# Replacements in a nanobody against a RelE/ParE family toxin

The starting design is a nanobody (VHH) of 119 residues that cannot be placed with confidence on its target, a RelE/ParE family toxin of a type II toxin-antitoxin system from Hyphomicrobiales.

Target sequence: MNIRFSNAARRGLKAMPAKDQAAMVAKLIRYTDNGEGDVVKLTDQPGYRLRHGNSRAVFELIDGIYVIKVAHRREVYR

Starting design: QVQLQESGGGLVQSGGSLRLSCAASRNIISKLTVGWYRQAPGNQRELVASIYTSGSTDYVDSVKGRFTISRDIAENTVYLQMNSLNPEDTAVYYCKGRRLSDGRIESYWGKGTQVTVSS

Predicted complex (target, then binder):
């Protein structure tokens, strides 16, 4: 299962501390490998949200995982 | 270029133990998610165990309690301790490393090491 990142998601990851960036990527990998993770389906928009600490990855299931954005929980819906 | 090399495979009797090593060519193990996979003749390659960059681990049900994945960051190596081996564990074992590089997930496979468990 492939993991791809939008330009917004890449910028969001780069803005995180290196340890948090690596942890978010590892959690996305774990989810693609075995379906495990803090993942919920979004109610007000298409896609899913994976949580790591105060950060969120918003993604869709399109030929694998397409990560739309990564941001702090207060900013992920702006 | 990241290169991975497995070692530690061999022939062992049922009930025995082996420890596999996956050594990286660069000081990078702390930045990789590493999985051990195995492929028996006639089967597809399957995930066995994973260790994530955080140090957390996952196992498939058939090896829980028998196999332990670990790493030594200073030695730049990931290990798979395999205890209570049975003939169904016979396979070529591969390590796979993954990381984010330039906006994409890059994957690196080792060449494999044969594990044969006799009855």
């Amino acid at each position: 299962m492939n993991i791809r990142f939008s330009n917004a998601a890449r910028r969001g990851l780069k803005a995180m501390p290196a340890k948090d960036q690596a942890a978010m990527v590892a959690k996305l990998i774990r989810y693609t490998d075995n379906g495990e993770g803090d993942v919920v389906k979004l109610t007000d928009q298409p896609g899913y949200r994976l949580r790591h600490g105060n950060s969120r990855a918003v993604f869709e299931l399109i030929d694998g995982i397409y990560v739309i954005k990564v941001a702090h929980r207060r900013e992920v819906y702006r | 270029q990241v290169q991975l090399q497995e070692s530690g495979g061999g022939l062992v009797q049922s009930g025995g133990s082996l420890r596999l090593s996956c050594a990286a060519s660069r000081n990078i193990i702390s930045k990789l998610t590493v999985g051990w996979y195995r492929q028996a003749p006639g089967n597809q390659r399957e995930l066995v165990a994973s260790i994530y960059t955080s140090g957390s681990t996952d196992y498939v049900d058939s090896v829980k309690g028998r196999f332990t994945i670990s790493r030594d960051i200073a030695e730049n190596t990931v290990y798979l301790q395999m205890n209570s081996l049975n003939p169904e564990d016979t396979a070529v074992y591969y390590c796979k490393g993954r990381r984010l590089s330039d906006g994409r997930i890059e994957s690196y496979w080792g060449k494999g090491t044969q594990v044969t468990v006799s009855s």

All structures and outcomes here come from computation rather than experiment. Each design makes one replacement in the running best, initially the starting design. Residues are numbered sequentially along each chain, not by an antibody scheme.

## E106D

E106 lies in the binder's CDR3, with no contacts that can be reliably assigned. What does shortening this acidic side chain do?

The design ranks far better and becomes the running best. D106 has no consistent partner on the target, so direct contacts do not explain the gain. Aspartate may favor a loop shape that fits the target.

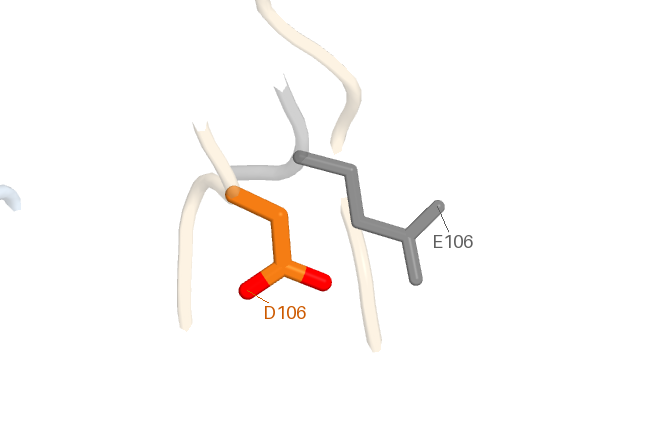
Position 106 in E106D, with the old side chain gray and the new one orange; target residues, blue in close-ups, are too distant to appear. Throughout, dashed lines are the polar contacts of just the one model drawn; a bond that most other predictions lack is treated as absent in the text.

## S54T

S54, in CDR2, makes no lasting contact with the target. How does the design fare with threonine's extra methyl group?

It scores above the running best, and S54T is carried forward. T54 rests against target A22 and A23, while binder Y52 gains contact with target I29. The methyl group probably suits the small nonpolar patch formed by these helical alanines.

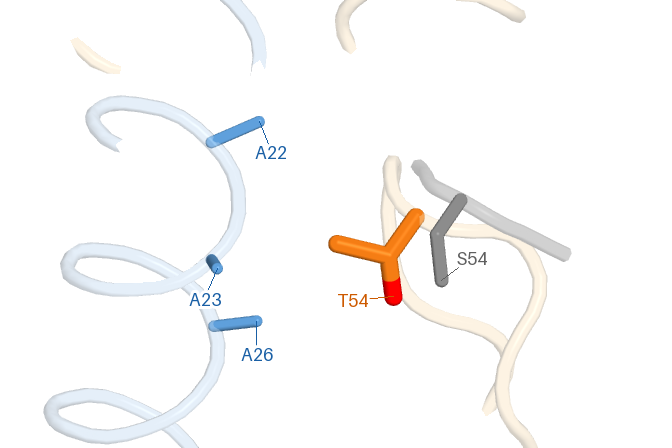
S54T beside target A22, A23 and A26.

## L32P

L32, in CDR1, has no stable contact with the target. What happens when proline takes its place?

The replacement is predicted to be highly damaging and is dropped. P32 does not engage the target either, but contacts change elsewhere. Binder L47 moves from target D33 to N34, and binder Y52 loses target I29. Binder K96 gains a salt bridge to target D33, and binder R98 a hydrogen bond to the backbone of target M1. Proline may distort CDR1 and unsettle the interface more than these additions can offset.

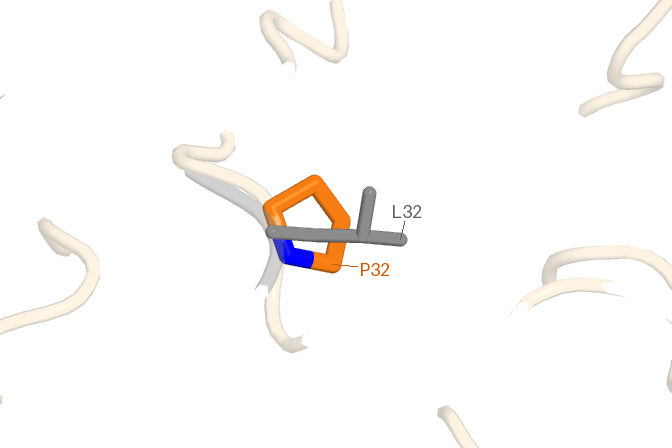
L32P, with no target residue near enough to draw.

## R104Y

R104, in CDR3, lies against R4 on a target strand. Does exchanging its positive charge for an aromatic ring matter?

The design ranks about the same, so the running best keeps R104. Y104 still contacts target R4, while binder I105 loses target I29. The neighboring positive charges apparently carry little net cost.

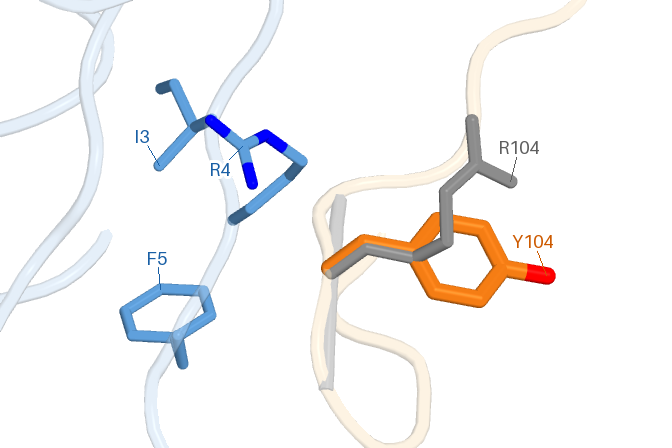
R104Y with target I3, R4 and F5.

## S56W

S56, in CDR2, forms a hydrogen bond with target R30. What follows from putting a bulky tryptophan here?

S56W is expected to enhance affinity, and it joins E106D and S54T in the running best. W56 gives up the hydrogen bond and spreads over target A23, A26 and K27. Covering the alanines and the hydrocarbon part of the lysine is probably worth more than the polar contact.

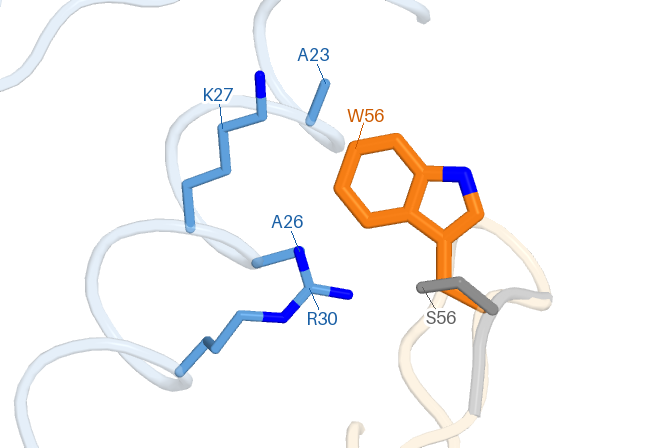
S56W near target A23, A26, K27 and R30.

## R98S

R98, in CDR3, leans on target I29 and forms a salt bridge with target D33. How does a small, polar serine compare?

This design scores far below the running best and is set aside. S98 holds no steady contact, presumably because it is too short to reach I29 and has no charge to pair with D33.

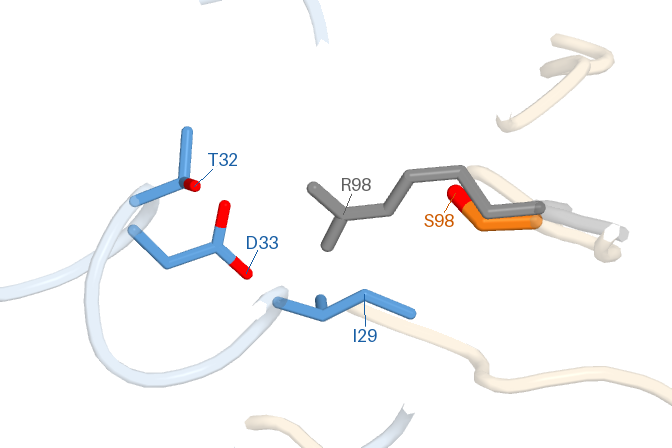
R98S with target I29, T32 and D33.

## R98A

What is the effect of alanine at the same position, where binder R98 meets target I29 and D33?

The design ranks far worse, and R98 stays. The nanobody's placement becomes uncertain, which suggests that arginine's charge and reach help anchor the whole interface.

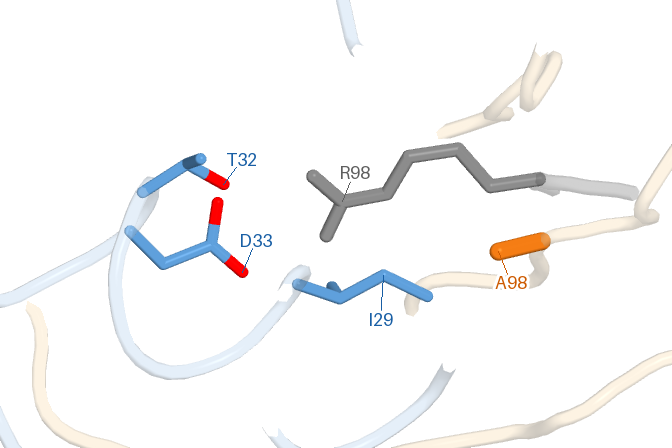
R98A alongside target I29, T32 and D33.

## R104F

Binder R104 rests on target R4. What does phenylalanine, a ring without tyrosine's hydroxyl group, do here?

It is predicted to be tolerated, with no clear gain, and is not adopted. F104 keeps the contact with R4, and binder I105 again loses target I29. The hydroxyl group seems to make little difference.

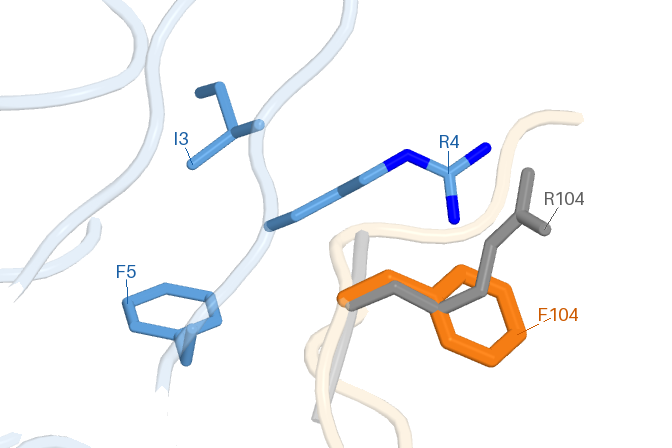
R104F next to target I3, R4 and F5.

## I105Y

I105, in CDR3, shares a backbone hydrogen bond with target I3 and nestles against target I3, F5 and I29. How does tyrosine fare in this nonpolar cluster?

I105Y is expected to reduce affinity sharply and is discarded. No reliable arrangement of the complex emerges. The site probably fits a compact, branched side chain and cannot accommodate a longer ring with a polar tip.

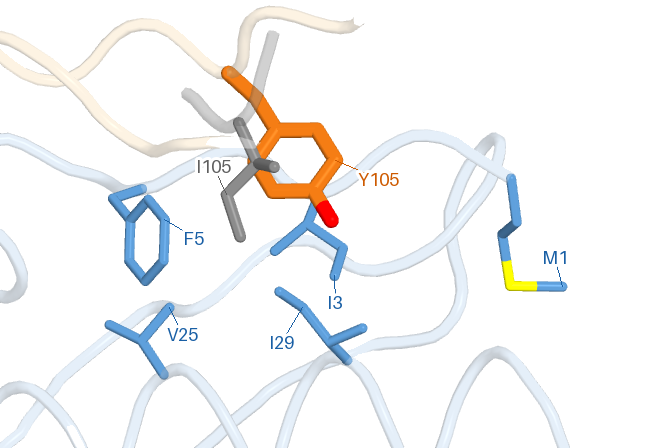
I105Y laid onto the earlier design's pose, with target M1, I3, F5, V25 and I29.

## R98F

Binder R98 offers both a nonpolar stem to target I29 and a charge to target D33. What if it becomes a large, purely hydrophobic residue?

Phenylalanine is predicted to be severely damaging, leaving the running best unchanged. The binder no longer has a well-defined position on the target. Bulk alone seems unable to stand in for a flexible, charged side chain.

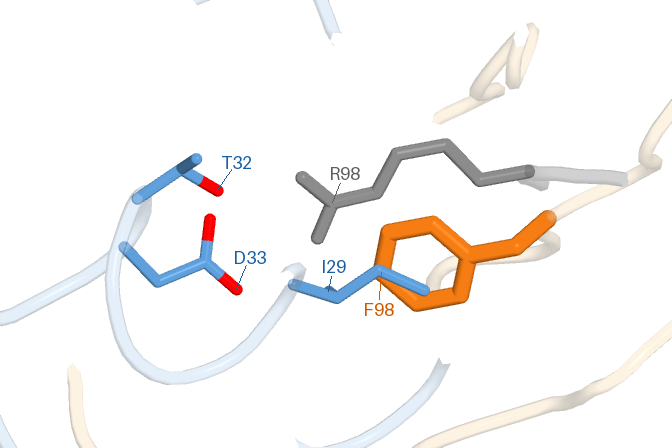
R98F near target I29, T32 and D33.

## R98K

Lysine shares the positive charge of binder R98, which contacts target I29 and pairs with target D33. How does this exchange turn out?

It too ranks far worse and is not kept. K98 preserves the salt bridge but loses I29, the nanobody shifts, and its framework residue L47 loses contact with D33. Charge is apparently insufficient without arginine's length and flat guanidinium group.

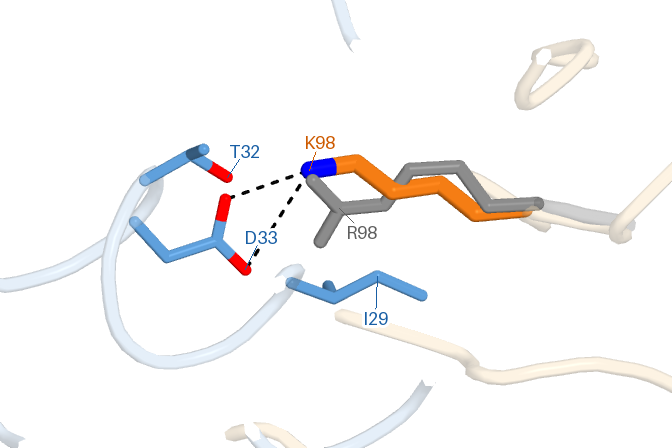
R98K beside target I29, T32 and D33.

## T53S

T53, in CDR2, only grazes target A22. What comes of removing its methyl group?

The design scores about level with the running best, which retains T53. S53 brushes A22 just as lightly, and binder I105 loses target I29. This methyl group appears to contribute little, unlike the one at neighboring position 54.

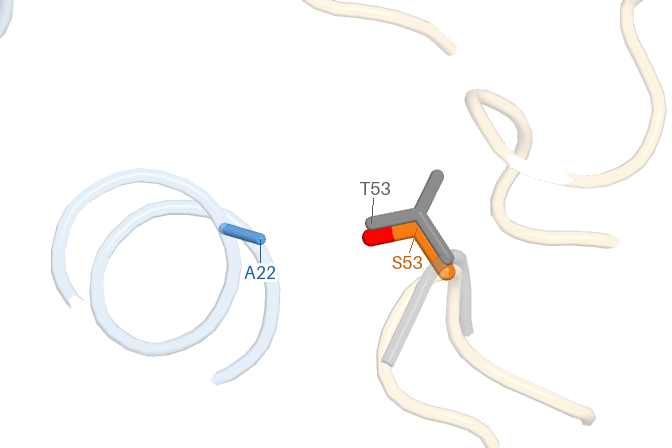
T53S with target A22.

## W56D

Binder W56 covers target A23, A26 and K27. With positively charged K27 and R30 nearby on the target, how does aspartate perform?

A large reduction in affinity is expected, so W56 remains. D56 makes only glancing contact with R30, and binder T54 loses target A23. This stretch of helix seems to reward broad nonpolar coverage more than a short, oppositely charged side chain.

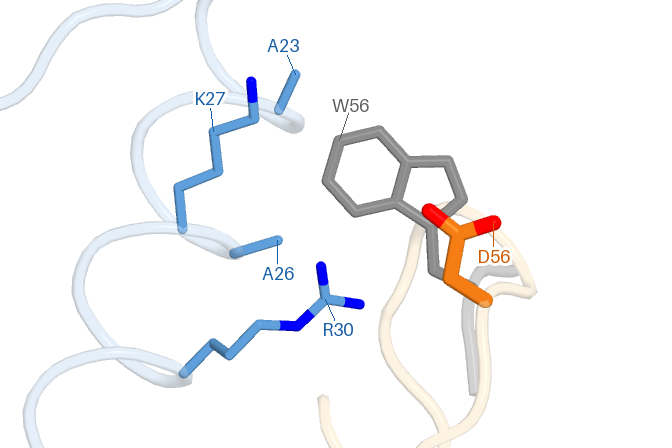
W56D alongside target A23, A26, K27 and R30.

## R104M

Binder R104 lies along target R4. What happens with methionine, which is also long and flexible but uncharged?

Affinity is expected to stay about the same, and the running best stands. M104 maintains the contact with R4. Since arginine, tyrosine, phenylalanine and methionine perform alike, this contact probably depends little on a particular chemistry.

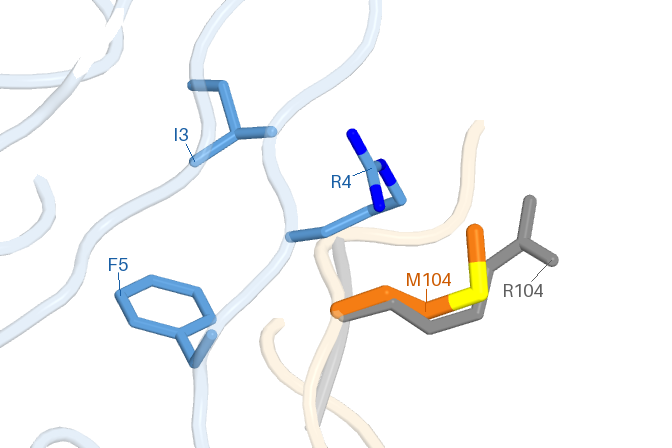
R104M near target I3, R4 and F5.

## G103A

G103, in CDR3, forms a backbone hydrogen bond with target F5. What does adding a methyl side chain do?

The design scores far below the running best, and glycine is retained. A103 still makes the hydrogen bond, while binder L47 loses target D33. These contacts hardly explain so large a drop. The loop may need backbone angles that glycine adopts more easily than alanine.

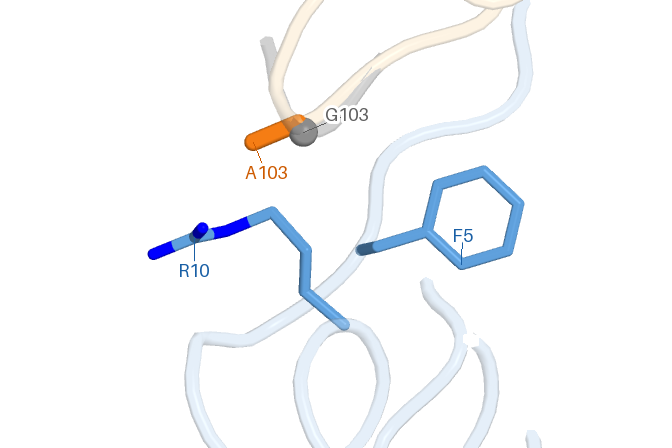
G103A with target F5 and R10.

## L100G

L100, in CDR3, presses against target F5. How does the design respond when glycine removes the side chain and frees the backbone?

L100G is predicted to be very damaging and is left behind. Where the nanobody sits is no longer clear. Lost hydrophobic contact and a looser loop could both contribute, and this design cannot separate them.

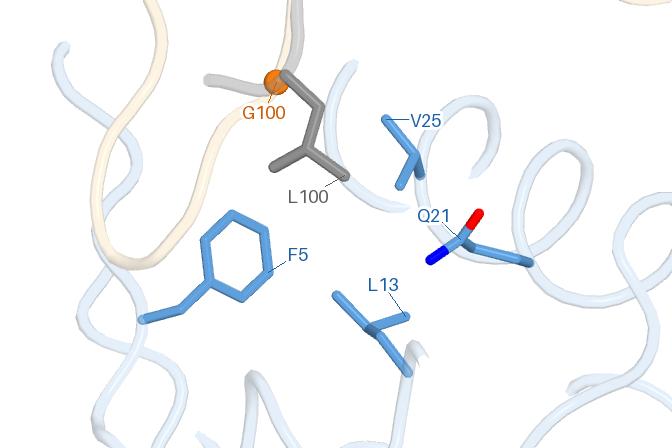
L100G laid onto the earlier design's pose, with target F5, L13, Q21 and V25.

## Y52E

Y52, in CDR2, lies across target A26, I29 and R30. What results from glutamate, whose charge is opposite to that of R30?

The design ranks far worse, so Y52 is kept. The complex cannot be modelled with confidence. Glutamate probably removes a broad contact surface while placing a charge beside nonpolar A26 and I29.

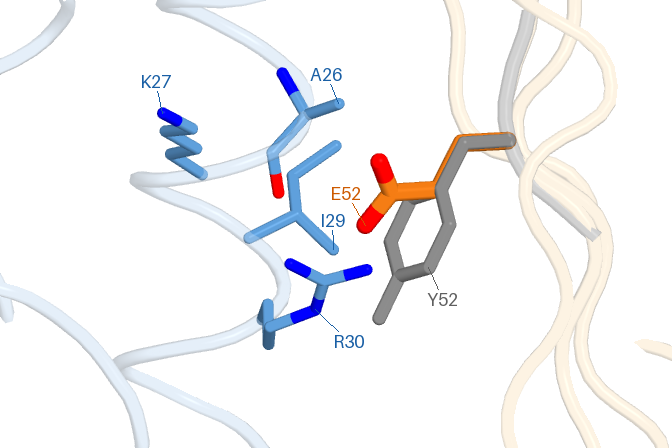
Y52E beside target A26, K27, I29 and R30.

## S54T/S56W/E106D

The overall best design carries S54T/S56W/E106D. It ranks far better than the starting design, and its interface is predicted with confidence.

Final design: QVQLQESGGGLVQSGGSLRLSCAASRNIISKLTVGWYRQAPGNQRELVASIYTTGWTDYVDSVKGRFTISRDIAENTVYLQMNSLNPEDTAVYYCKGRRLSDGRIDSYWGKGTQVTVSS

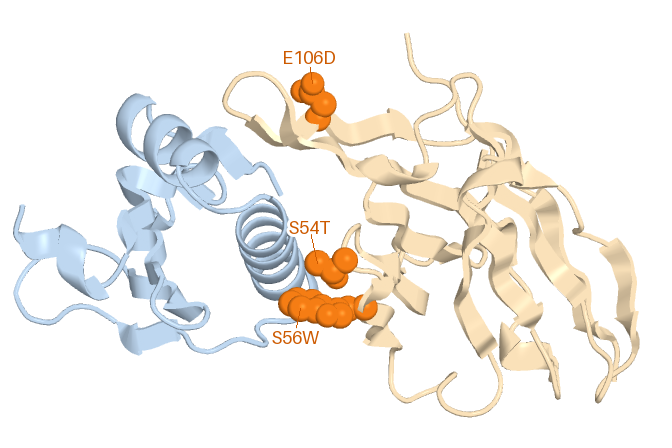
The whole final complex, with the target pale blue, the binder pale orange and the side chains that differ from the start as orange spheres.

## What this target wants from a binder

Along the target's strand, the predictions favor a CDR3 that pairs backbone to backbone, binder G103 with target F5 and binder I105 with target I3. They favor glycine at 103 and aliphatic side chains at 100 and 105, both against target F5. Aspartate is strongly preferred to glutamate at 106, although it makes no steady contact.

On the target's helix, the predictions favor arginine at binder position 98, reaching both I29 and D33, and uncharged coverage from CDR2: tyrosine at 52, threonine at 54 and tryptophan at 56. The model also shows salt bridges from binder D58 to target R30 and from binder D102 to target R10, with binder T33 against target I29 and binder L47 against target D33. No replacement tests those four positions.

Binder position 104 accepts several large side chains, and 53 accepts serine, without predicted gain. The predictions argue against replacing R98, even with lysine, and against acids at 52 or 56, tyrosine at 105, glycine at 100, alanine at 103 and proline at 32.